The target is the KilAC domain-containing phage antirepressor protein from Paenibacillus: MSQPQKYLSTSALAKELKLQAKDLFGTLQEKGFIDRDNDNWVLTDKGKEIGGILKTHPQHGTYIAWEENIKNELTATLEENKLINATALSQHF

The starting binder is a nanobody, numbered sequentially along its chain: QVKLEESGGGSVQTGGSLRLTCAASGRTSSDLAIGWFRQAPGKEREFVSGIRWSSGSTGYADSVKGRFTISRDNAKNTVDLQMNSLKPEDTAIYYCAAMQYGDGLGLPENYDYWGQGTQVTVSS

The two are predicted to dock like this:
Amino acid sequence: MSQPQKYLSTSALAKELKLQAKDLFGTLQEKGFIDRDNDNWVLTDKGKEIGGILKTHPQHGTYIAWEENIKNELTATLEENKLINATALSQHF
Amino acid sequence: QVKLEESGGGSVQTGGSLRLTCAASGRTSSDLAIGWFRQAPGKEREFVSGIRWSSGSTGYADSVKGRFTISRDNAKNTVDLQMNSLKPEDTAIYYCAAMQYGDGLGLPENYDYWGQGTQVTVSS
């Protein structure tokens, strides 16, 4: 049984998925996993259900982070929104 | 997209004050956040302070709270860092940086645009 131990900020996750950060934040917002409050990003209950957490750092503040293995669950959402193509990604790996 | 230029650096004695200015050009969207980072010789770059452009929400590293104040001027597209009660430990190159689509004002990986830096030197 796998227990992931690594969390990634939304921007770091975008880099691993080979997306621009703007596109990942936008997709997560569109699906209701995060929301915009003025110019802040907030994690919704739906976002928590798919593995989002709030991390707090004394020097960096609070930010949304995602378990690394959530990439598999996000892949279906990202393919639905046509931001990635699973066949194209497998050709590179 | 966003170009940043720092100014206002210089040399002061312990207890002195300096005001740094970050001029942003190329985009004036309310989506921006501006952060100040600093790097002393032999040390890693560290967060100093940041401000979200639209809301005006601020953040400060613990080491500068109560001494530094960040503010914005939307008409001039500038962000200022007022540095009071300066100590030799504040000596560093100070960089302003901008992020558009990140959270966590103090996370350097969220900042896509960086200035050239301005030297601040605080003598005993």

The target site combines helical residues, including Ser11, Lys15, Glu16 and Phe25, with strands bearing Asn40, Trp41 and the stretch from His60 to Ile64. The nanobody initially reaches the target's Arg36 with CDR1, Asp39 and Asn40 with CDR2, and residues from Ser11 to Ile64 with CDR3. All structures and binding outcomes here are computed, and none has been checked by experiment. Each design is compared with the baseline, the best design up to that point.

Can I order p.Asp103Gly without worrying about losing binding?

Prediction: No, binding likely drops sharply. The binder's Asp103, in CDR3, rests against the target's Tyr63 and hydrogen-bonds to the backbone of Ile64. Glycine has no side chain for either job, which probably explains why the model cannot place this design reliably.

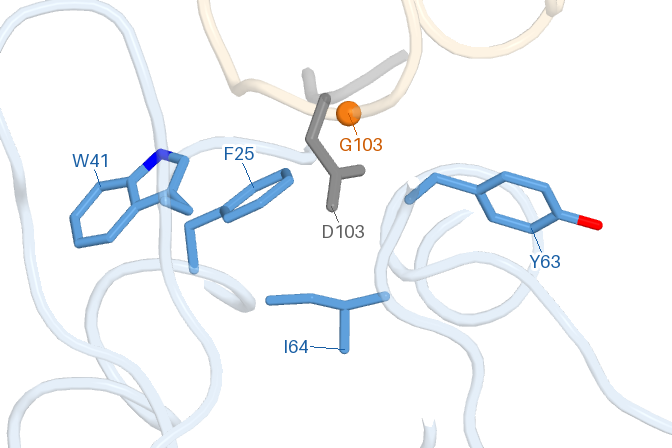
The p.Asp103Gly edit near Phe25, Trp41, Tyr63 and Ile64, with the old side chain in gray, the new in orange and target residues in blue. Here and below, any dashes link polar atoms that lie close in one sampled model; the text counts only contacts that most of the models share.

How does p.Pro108Tyr compare with the baseline in affinity?

Prediction: It matches the baseline closely. Pro108 in CDR3 only grazes the target's His60, and tyrosine finds no lasting contact, so this position seems to contribute little. The baseline stands.

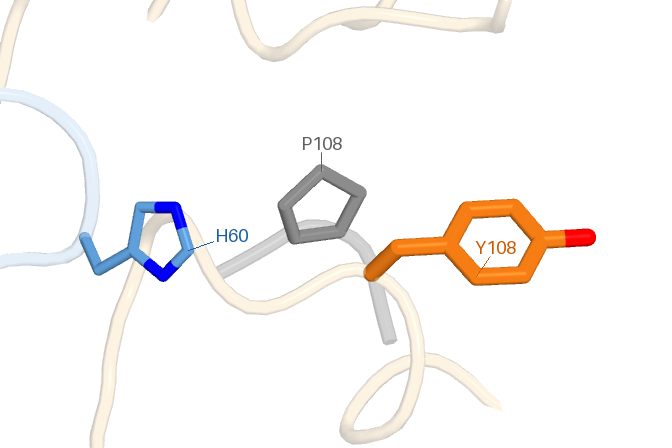
The p.Pro108Tyr edit beside the target's His60.

Does p.Asp103Asn hurt or help binding?

Prediction: Neither. Asparagine keeps aspartate's contacts with the target's Tyr63 and Ile64 and adds hydrogen bonds to Asn40 and the Trp41 backbone. Other contacts form elsewhere, but the salt bridge from the binder's Asp31 to the target's Arg36 disappears. Gains and losses may cancel, and the edit is not kept.

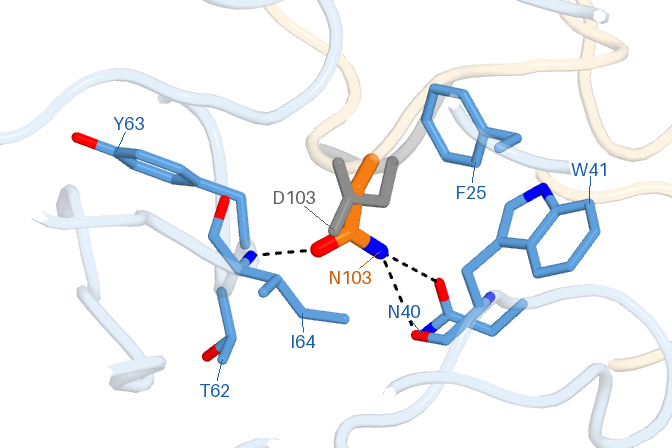
The p.Asp103Asn edit among the target's Asn40, Trp41, Tyr63 and Ile64.

Does p.Leu107His make this a weaker binder?

Prediction: Yes, weaker. Leu107 in CDR3 lies against the rings of the target's His60 and Tyr63, while the histidine design has no dependable pose. A flat, polar ring is probably a poor replacement for leucine's greasy branches here.

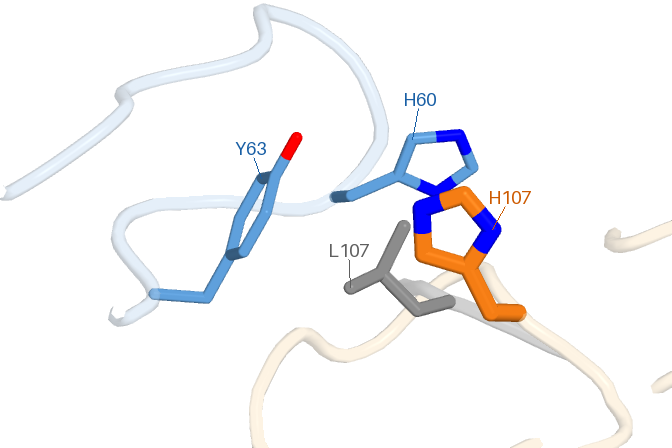
The p.Leu107His edit next to the target's His60 and Tyr63.

Is it true that p.Gly102Tyr, p.Gly104Val and p.Asn110Asp together change binding very little?

Prediction: False; binding improves. In CDR3, Gly102 and Gly104 only skim the target. Tyr102 now makes a backbone hydrogen bond to the target's Trp41, and Val104 puts a hydrophobic side chain against Tyr63. Where Asn110 hydrogen-bonds to the target's Ser11, Asp110 bonds to Ser9 and leans on Ser11.

Elsewhere, the binder gains backbone hydrogen bonds with the target's Lys15 and loses bonds to Arg36, Asp39 and His60. This comparison cannot assign credit to any one edit. All three enter the baseline.

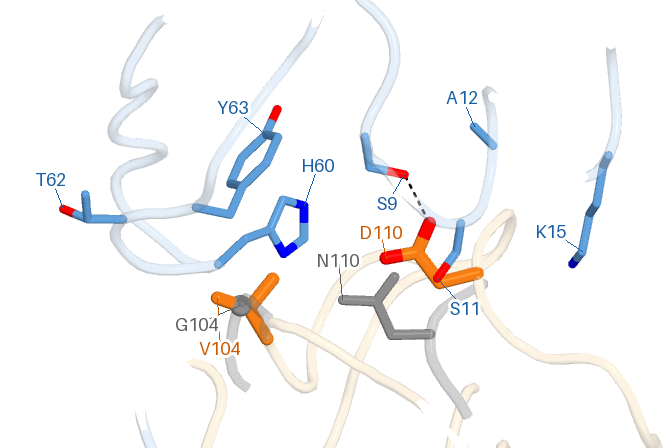
The p.Asn110Asp and p.Gly104Val edits with the target's Ser9, Ser11, His60 and Tyr63.

Can I order p.Glu109Arg without risking binding?

Prediction: Yes, binding should improve. Glu109 in CDR3 offers only a backbone hydrogen bond with the target's Lys15. Arginine retains it, lies across Ala12 and forms a salt bridge with Glu16. Facing that acid with a positive charge apparently outweighs coming close to the target's positive Lys6. The edit is carried forward.

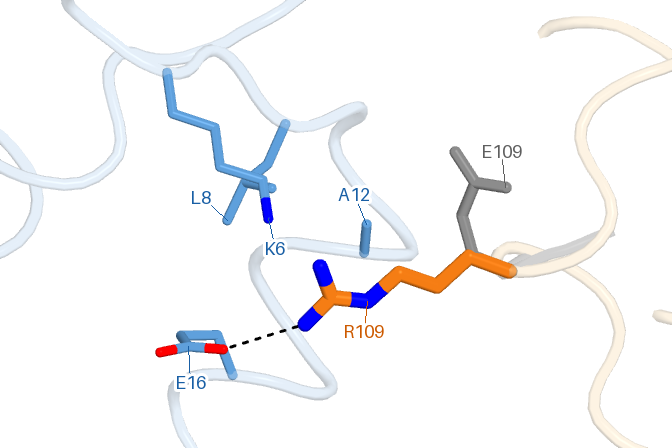
The p.Glu109Arg edit near the target's Lys6, Leu8, Ala12 and Glu16.

How does p.Asp103Asn compare in affinity with this updated baseline?

Prediction: It outperforms the baseline. Aspartate here touches the target's Trp41 and Tyr63 and bonds to the Ile64 backbone. Asparagine again adds hydrogen bonds to Asn40 and the Trp41 backbone, plausibly because its amide can donate as well as accept them.

The binder's Tyr101 also settles against the target's Trp41, and Val104 against Gly61 and Thr62, although the backbone bonds from Tyr102 to the target's Trp41 and from Asp110 to its Lys15 go. An edit that was neutral earlier thus joins the baseline, suggesting that its value depends on the surrounding loop.

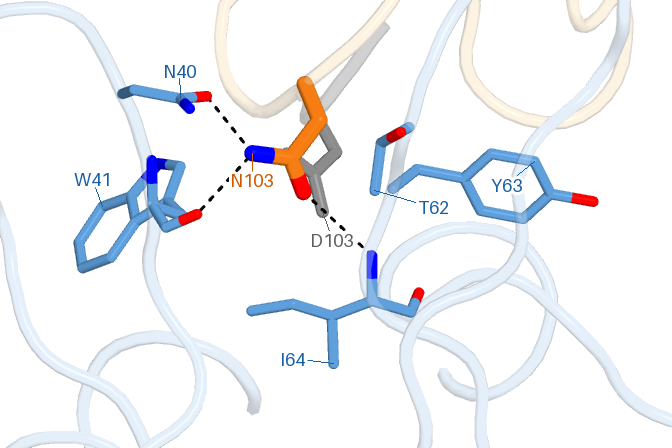
The p.Asp103Asn edit with the target's Asn40, Trp41, Thr62, Tyr63 and Ile64.

Does p.Asn103Gln help or hurt binding?

Prediction: It hurts. Glutamine presses against the target's Trp41, Tyr63 and Ile64 and keeps the Ile64 backbone bond, but loses asparagine's hydrogen bonds to Asn40 and Trp41. The extra methylene probably moves the amide out of position, so Asn103 stays.

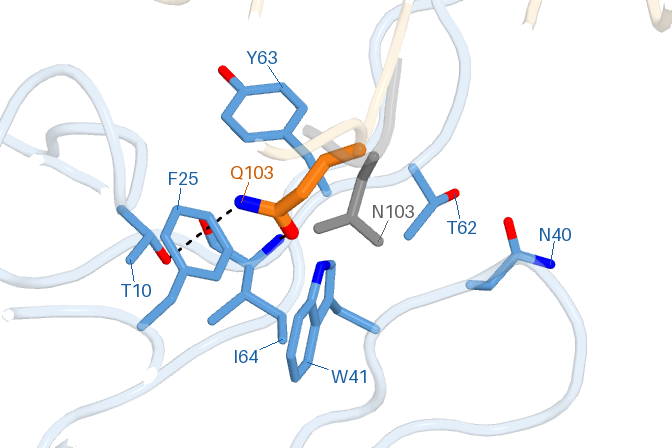
The p.Asn103Gln edit amid the target's Asn40, Trp41, Tyr63 and Ile64.

Does p.Asn103Trp weaken binding?

Prediction: Yes, greatly, and no trustworthy pose emerges. Despite the target's aromatic Trp41 and Tyr63 nearby, a bulky indole seems unable to fit where asparagine reaches the backbone, or to reproduce its hydrogen bonds.

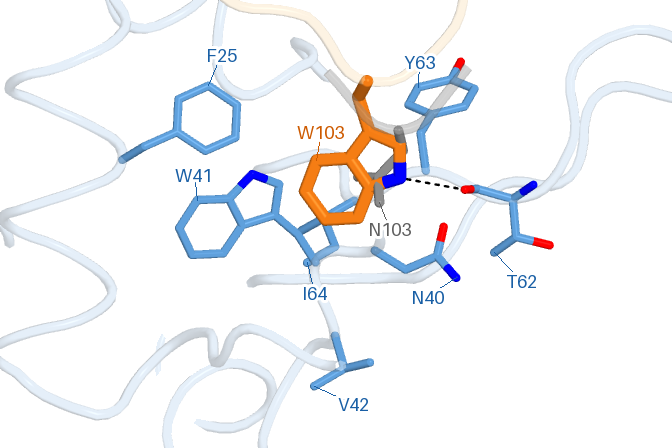
The p.Asn103Trp edit near the target's Phe25, Asn40, Trp41 and Tyr63.

True or false: does p.Tyr101Glu leave binding much the same?

Prediction: False; binding deteriorates badly. Tyr101 in CDR3 nestles among the target's Ala21, Lys22, Phe25 and Trp41, and its backbone bonds to Ser11. With glutamate, the model finds no convincing placement. Even with Lys22 nearby, this largely hydrophobic patch appears to suit a ring better than a charge.

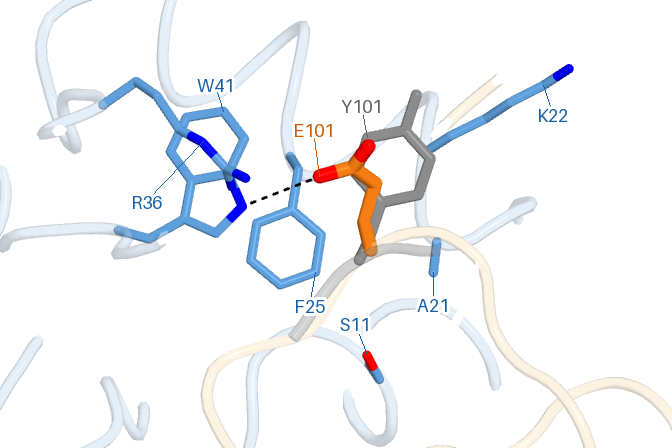
The p.Tyr101Glu edit with the target's Ala21, Lys22, Phe25 and Trp41.

Can I order p.Val104Tyr and count on keeping binding?

Prediction: No, binding likely falls a long way. Val104 fits along the target's His60, Gly61, Thr62 and Tyr63. Tyrosine gains a hydrogen bond to His60 and still touches it and Tyr63, but leaves Gly61 and Thr62. The binder's Tyr101 also loses the target's Trp41, suggesting that the larger ring unsettles the loop.

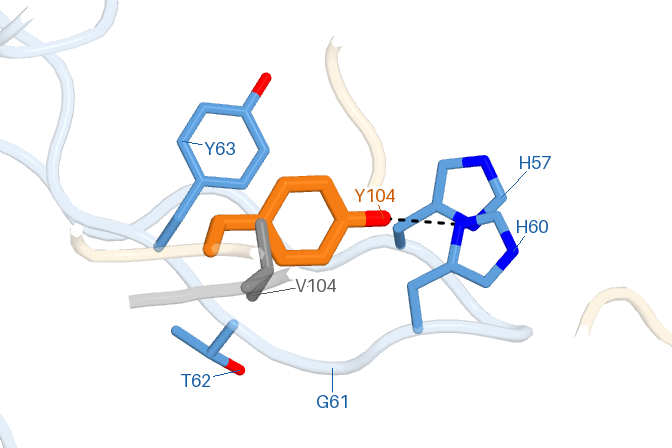
The p.Val104Tyr edit along the target's His60, Gly61, Thr62 and Tyr63.

Where does p.Asn103Arg stand against the baseline in affinity?

Prediction: It falls far short, with no reliable pose. Arginine can donate hydrogen bonds, but it is long and charged, and probably overshoots the target's Asn40, Trp41 and Ile64, which asparagine meets at close range.

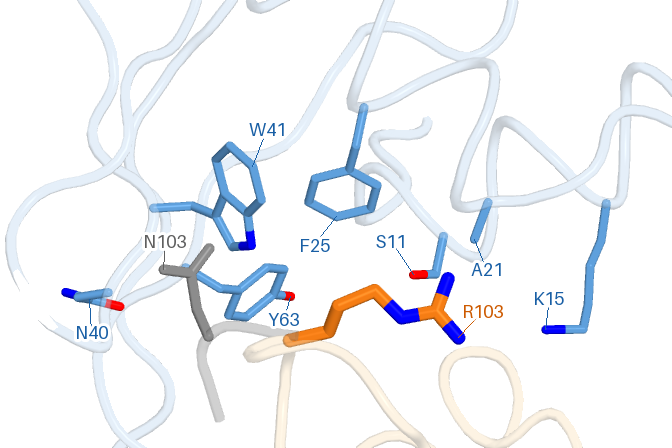
The p.Asn103Arg variant laid onto the earlier design's pose, near the target's Asn40, Trp41 and Tyr63.

Does p.Asp110Glu hurt or help binding?

Prediction: It hurts considerably. Asp110 hydrogen-bonds to the target's Ser9 and sits against Ser11, whereas the glutamate design cannot be placed with confidence. The charge is unchanged, so the added length is the likely problem.

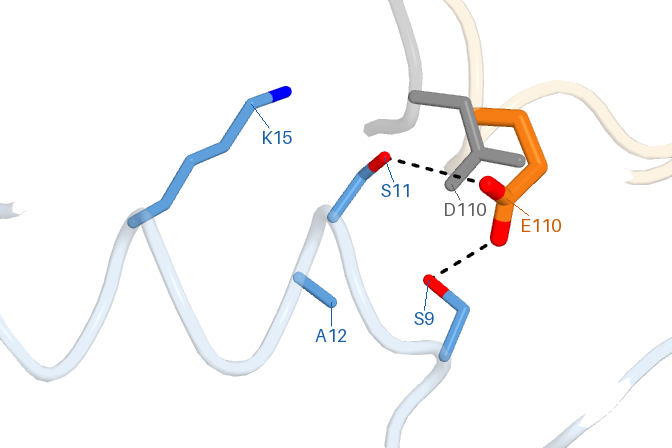
The p.Asp110Glu edit beside the target's Ser9, Ser11, Ala12 and Lys15.

Does p.Arg109Glu make this a weaker binder?

Prediction: Yes, much weaker, and the pose becomes uncertain. The reversal removes arginine, which covers the target's Ala12 and pairs with Glu16, and probably sets acid against acid. Earlier baselines did engage the target with Glu109, so charge alone may not explain the size of the drop.

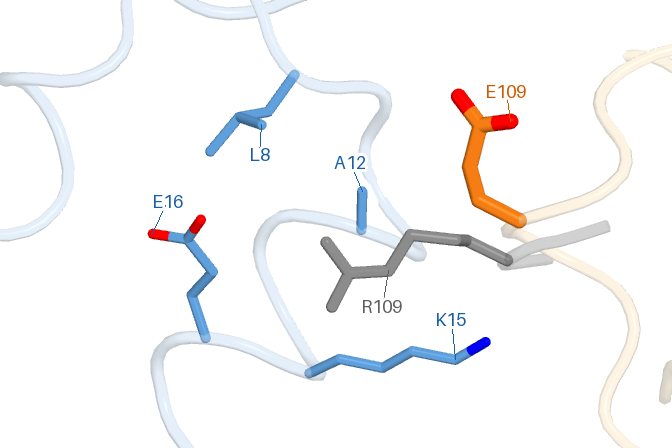
The p.Arg109Glu edit near the target's Ala12, Lys15 and Glu16.

Is it true that p.Tyr102Phe, p.Val104Phe and p.Gly106Arg together make little difference to binding?

Prediction: False; binding deteriorates severely, leaving no credible pose. In CDR3, Tyr102 only brushes the target's Phe25 and Trp41, and Gly106 its His60, while Val104 fits closely along His60 to Tyr63. Phenylalanine at 104 is a suspect, given the tyrosine result, but the three edits cannot be separated.

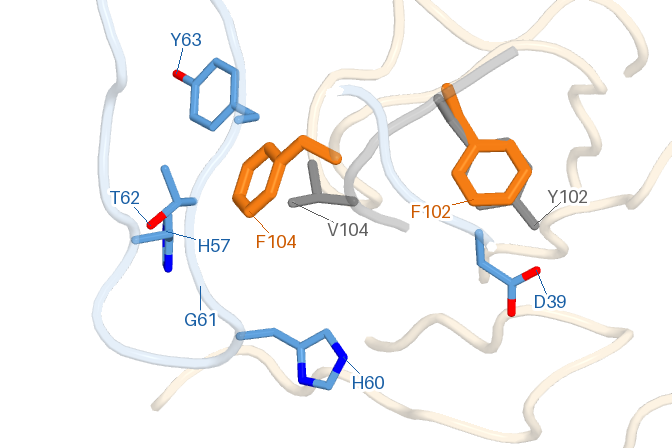
The p.Val104Phe and p.Tyr102Phe edits with the target's Asp39, His60, Thr62 and Tyr63.

Can I order p.Gly106Asp without worrying about binding?

Prediction: No, binding likely drops steeply, and the model settles on no clear pose. Glycine's faint contact with the target's His60 does not explain this. The loop may need glycine's flexibility, or lack room for a side chain.

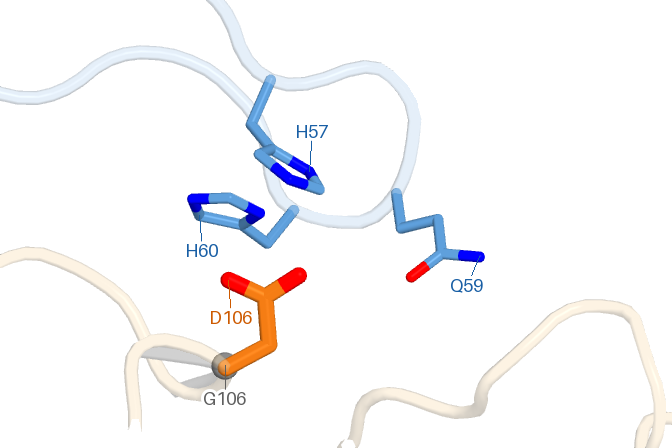
The p.Gly106Asp edit near the target's His57, Gln59 and His60.

How does p.Asp110Arg measure up to the baseline in affinity?

Prediction: It falls far below, without a dependable placement. Arginine puts a long, positive side chain where aspartate meets the target's Ser9 and Ser11, not far from Lys15. Since asparagine is tolerated in the starting design and glutamate fares badly here, length may matter as much as charge.

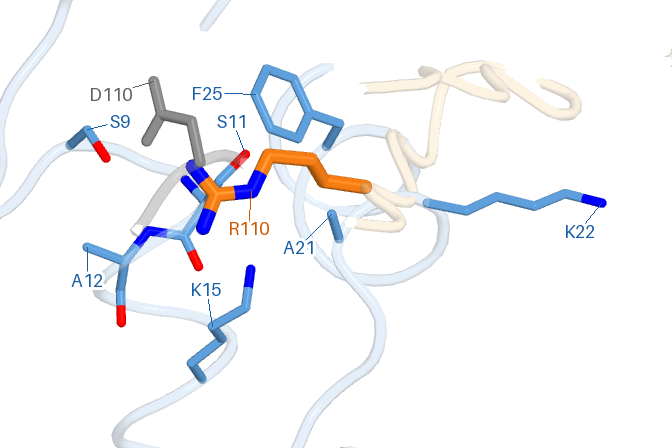
The p.Asp110Arg variant laid onto the earlier design's pose, near the target's Ser9, Ser11 and Lys15.

Does p.Val104Gly help or hurt binding?

Prediction: It hurts a great deal, and no firm pose remains. Glycine removes the side chain that lies along the target's His60 to Tyr63. The starting design manages with glycine here, so the edited loop seems to have come to depend on valine.

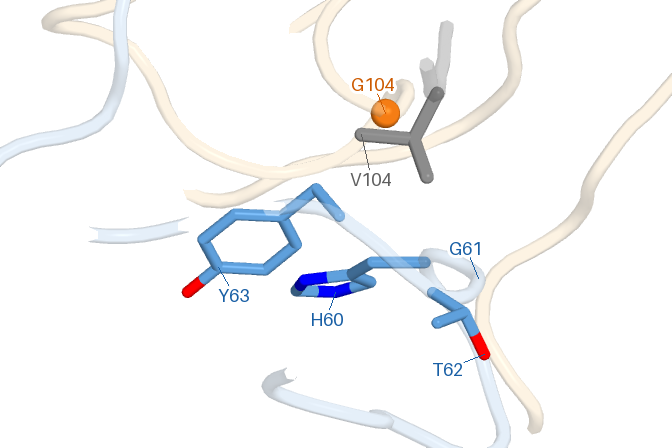
The p.Val104Gly edit beside the target's His60, Gly61, Thr62 and Tyr63.

The best design overall carries p.Gly102Tyr, p.Asp103Asn, p.Gly104Val, p.Glu109Arg and p.Asn110Asp. It is predicted to bind far better than the start, with a confidently modelled interface.

Its sequence is: QVKLEESGGGSVQTGGSLRLTCAASGRTSSDLAIGWFRQAPGKEREFVSGIRWSSGSTGYADSVKGRFTISRDNAKNTVDLQMNSLKPEDTAIYYCAAMQYYNVLGLPRDYDYWGQGTQVTVSS

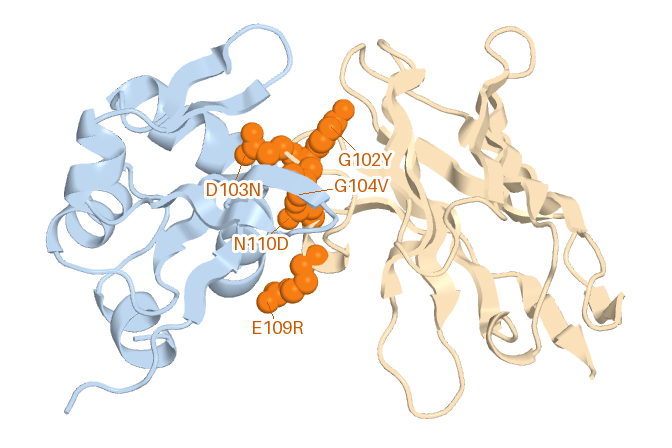
The whole final complex, with the target in pale blue, the binder in pale orange and side chains that differ from the start as orange spheres.

The predictions favor a binder whose CDR3 carries the interface. They favor an aromatic tyrosine at 101 for the target's patch around Phe25 and Trp41, and a short amide at 103 to bond with Asn40 and the Trp41 and Ile64 backbones. Compact valine at 104 and leucine at 107 suit the strand bearing the target's Tyr63. Arginine at 109 complements the target's Glu16, and a short polar side chain at 110, here aspartate, fits Ser9 and Ser11.

Around this core, the final model pairs the binder's Asp31 and Asp112 with the target's Arg36 and Lys15. The binder's Arg52 reaches the target's Asp39 backbone, and its framework residues Phe47 and Asp62 meet His60 and Gln59. None of these supporting binder positions is edited here.

The predictions argue against acids at binder positions 101, 106 and 109, histidine at 107, glycine at 103 or 104, and larger side chains at 103, 104 and 110. At those three positions especially, this target appears to want a side chain of just the right reach.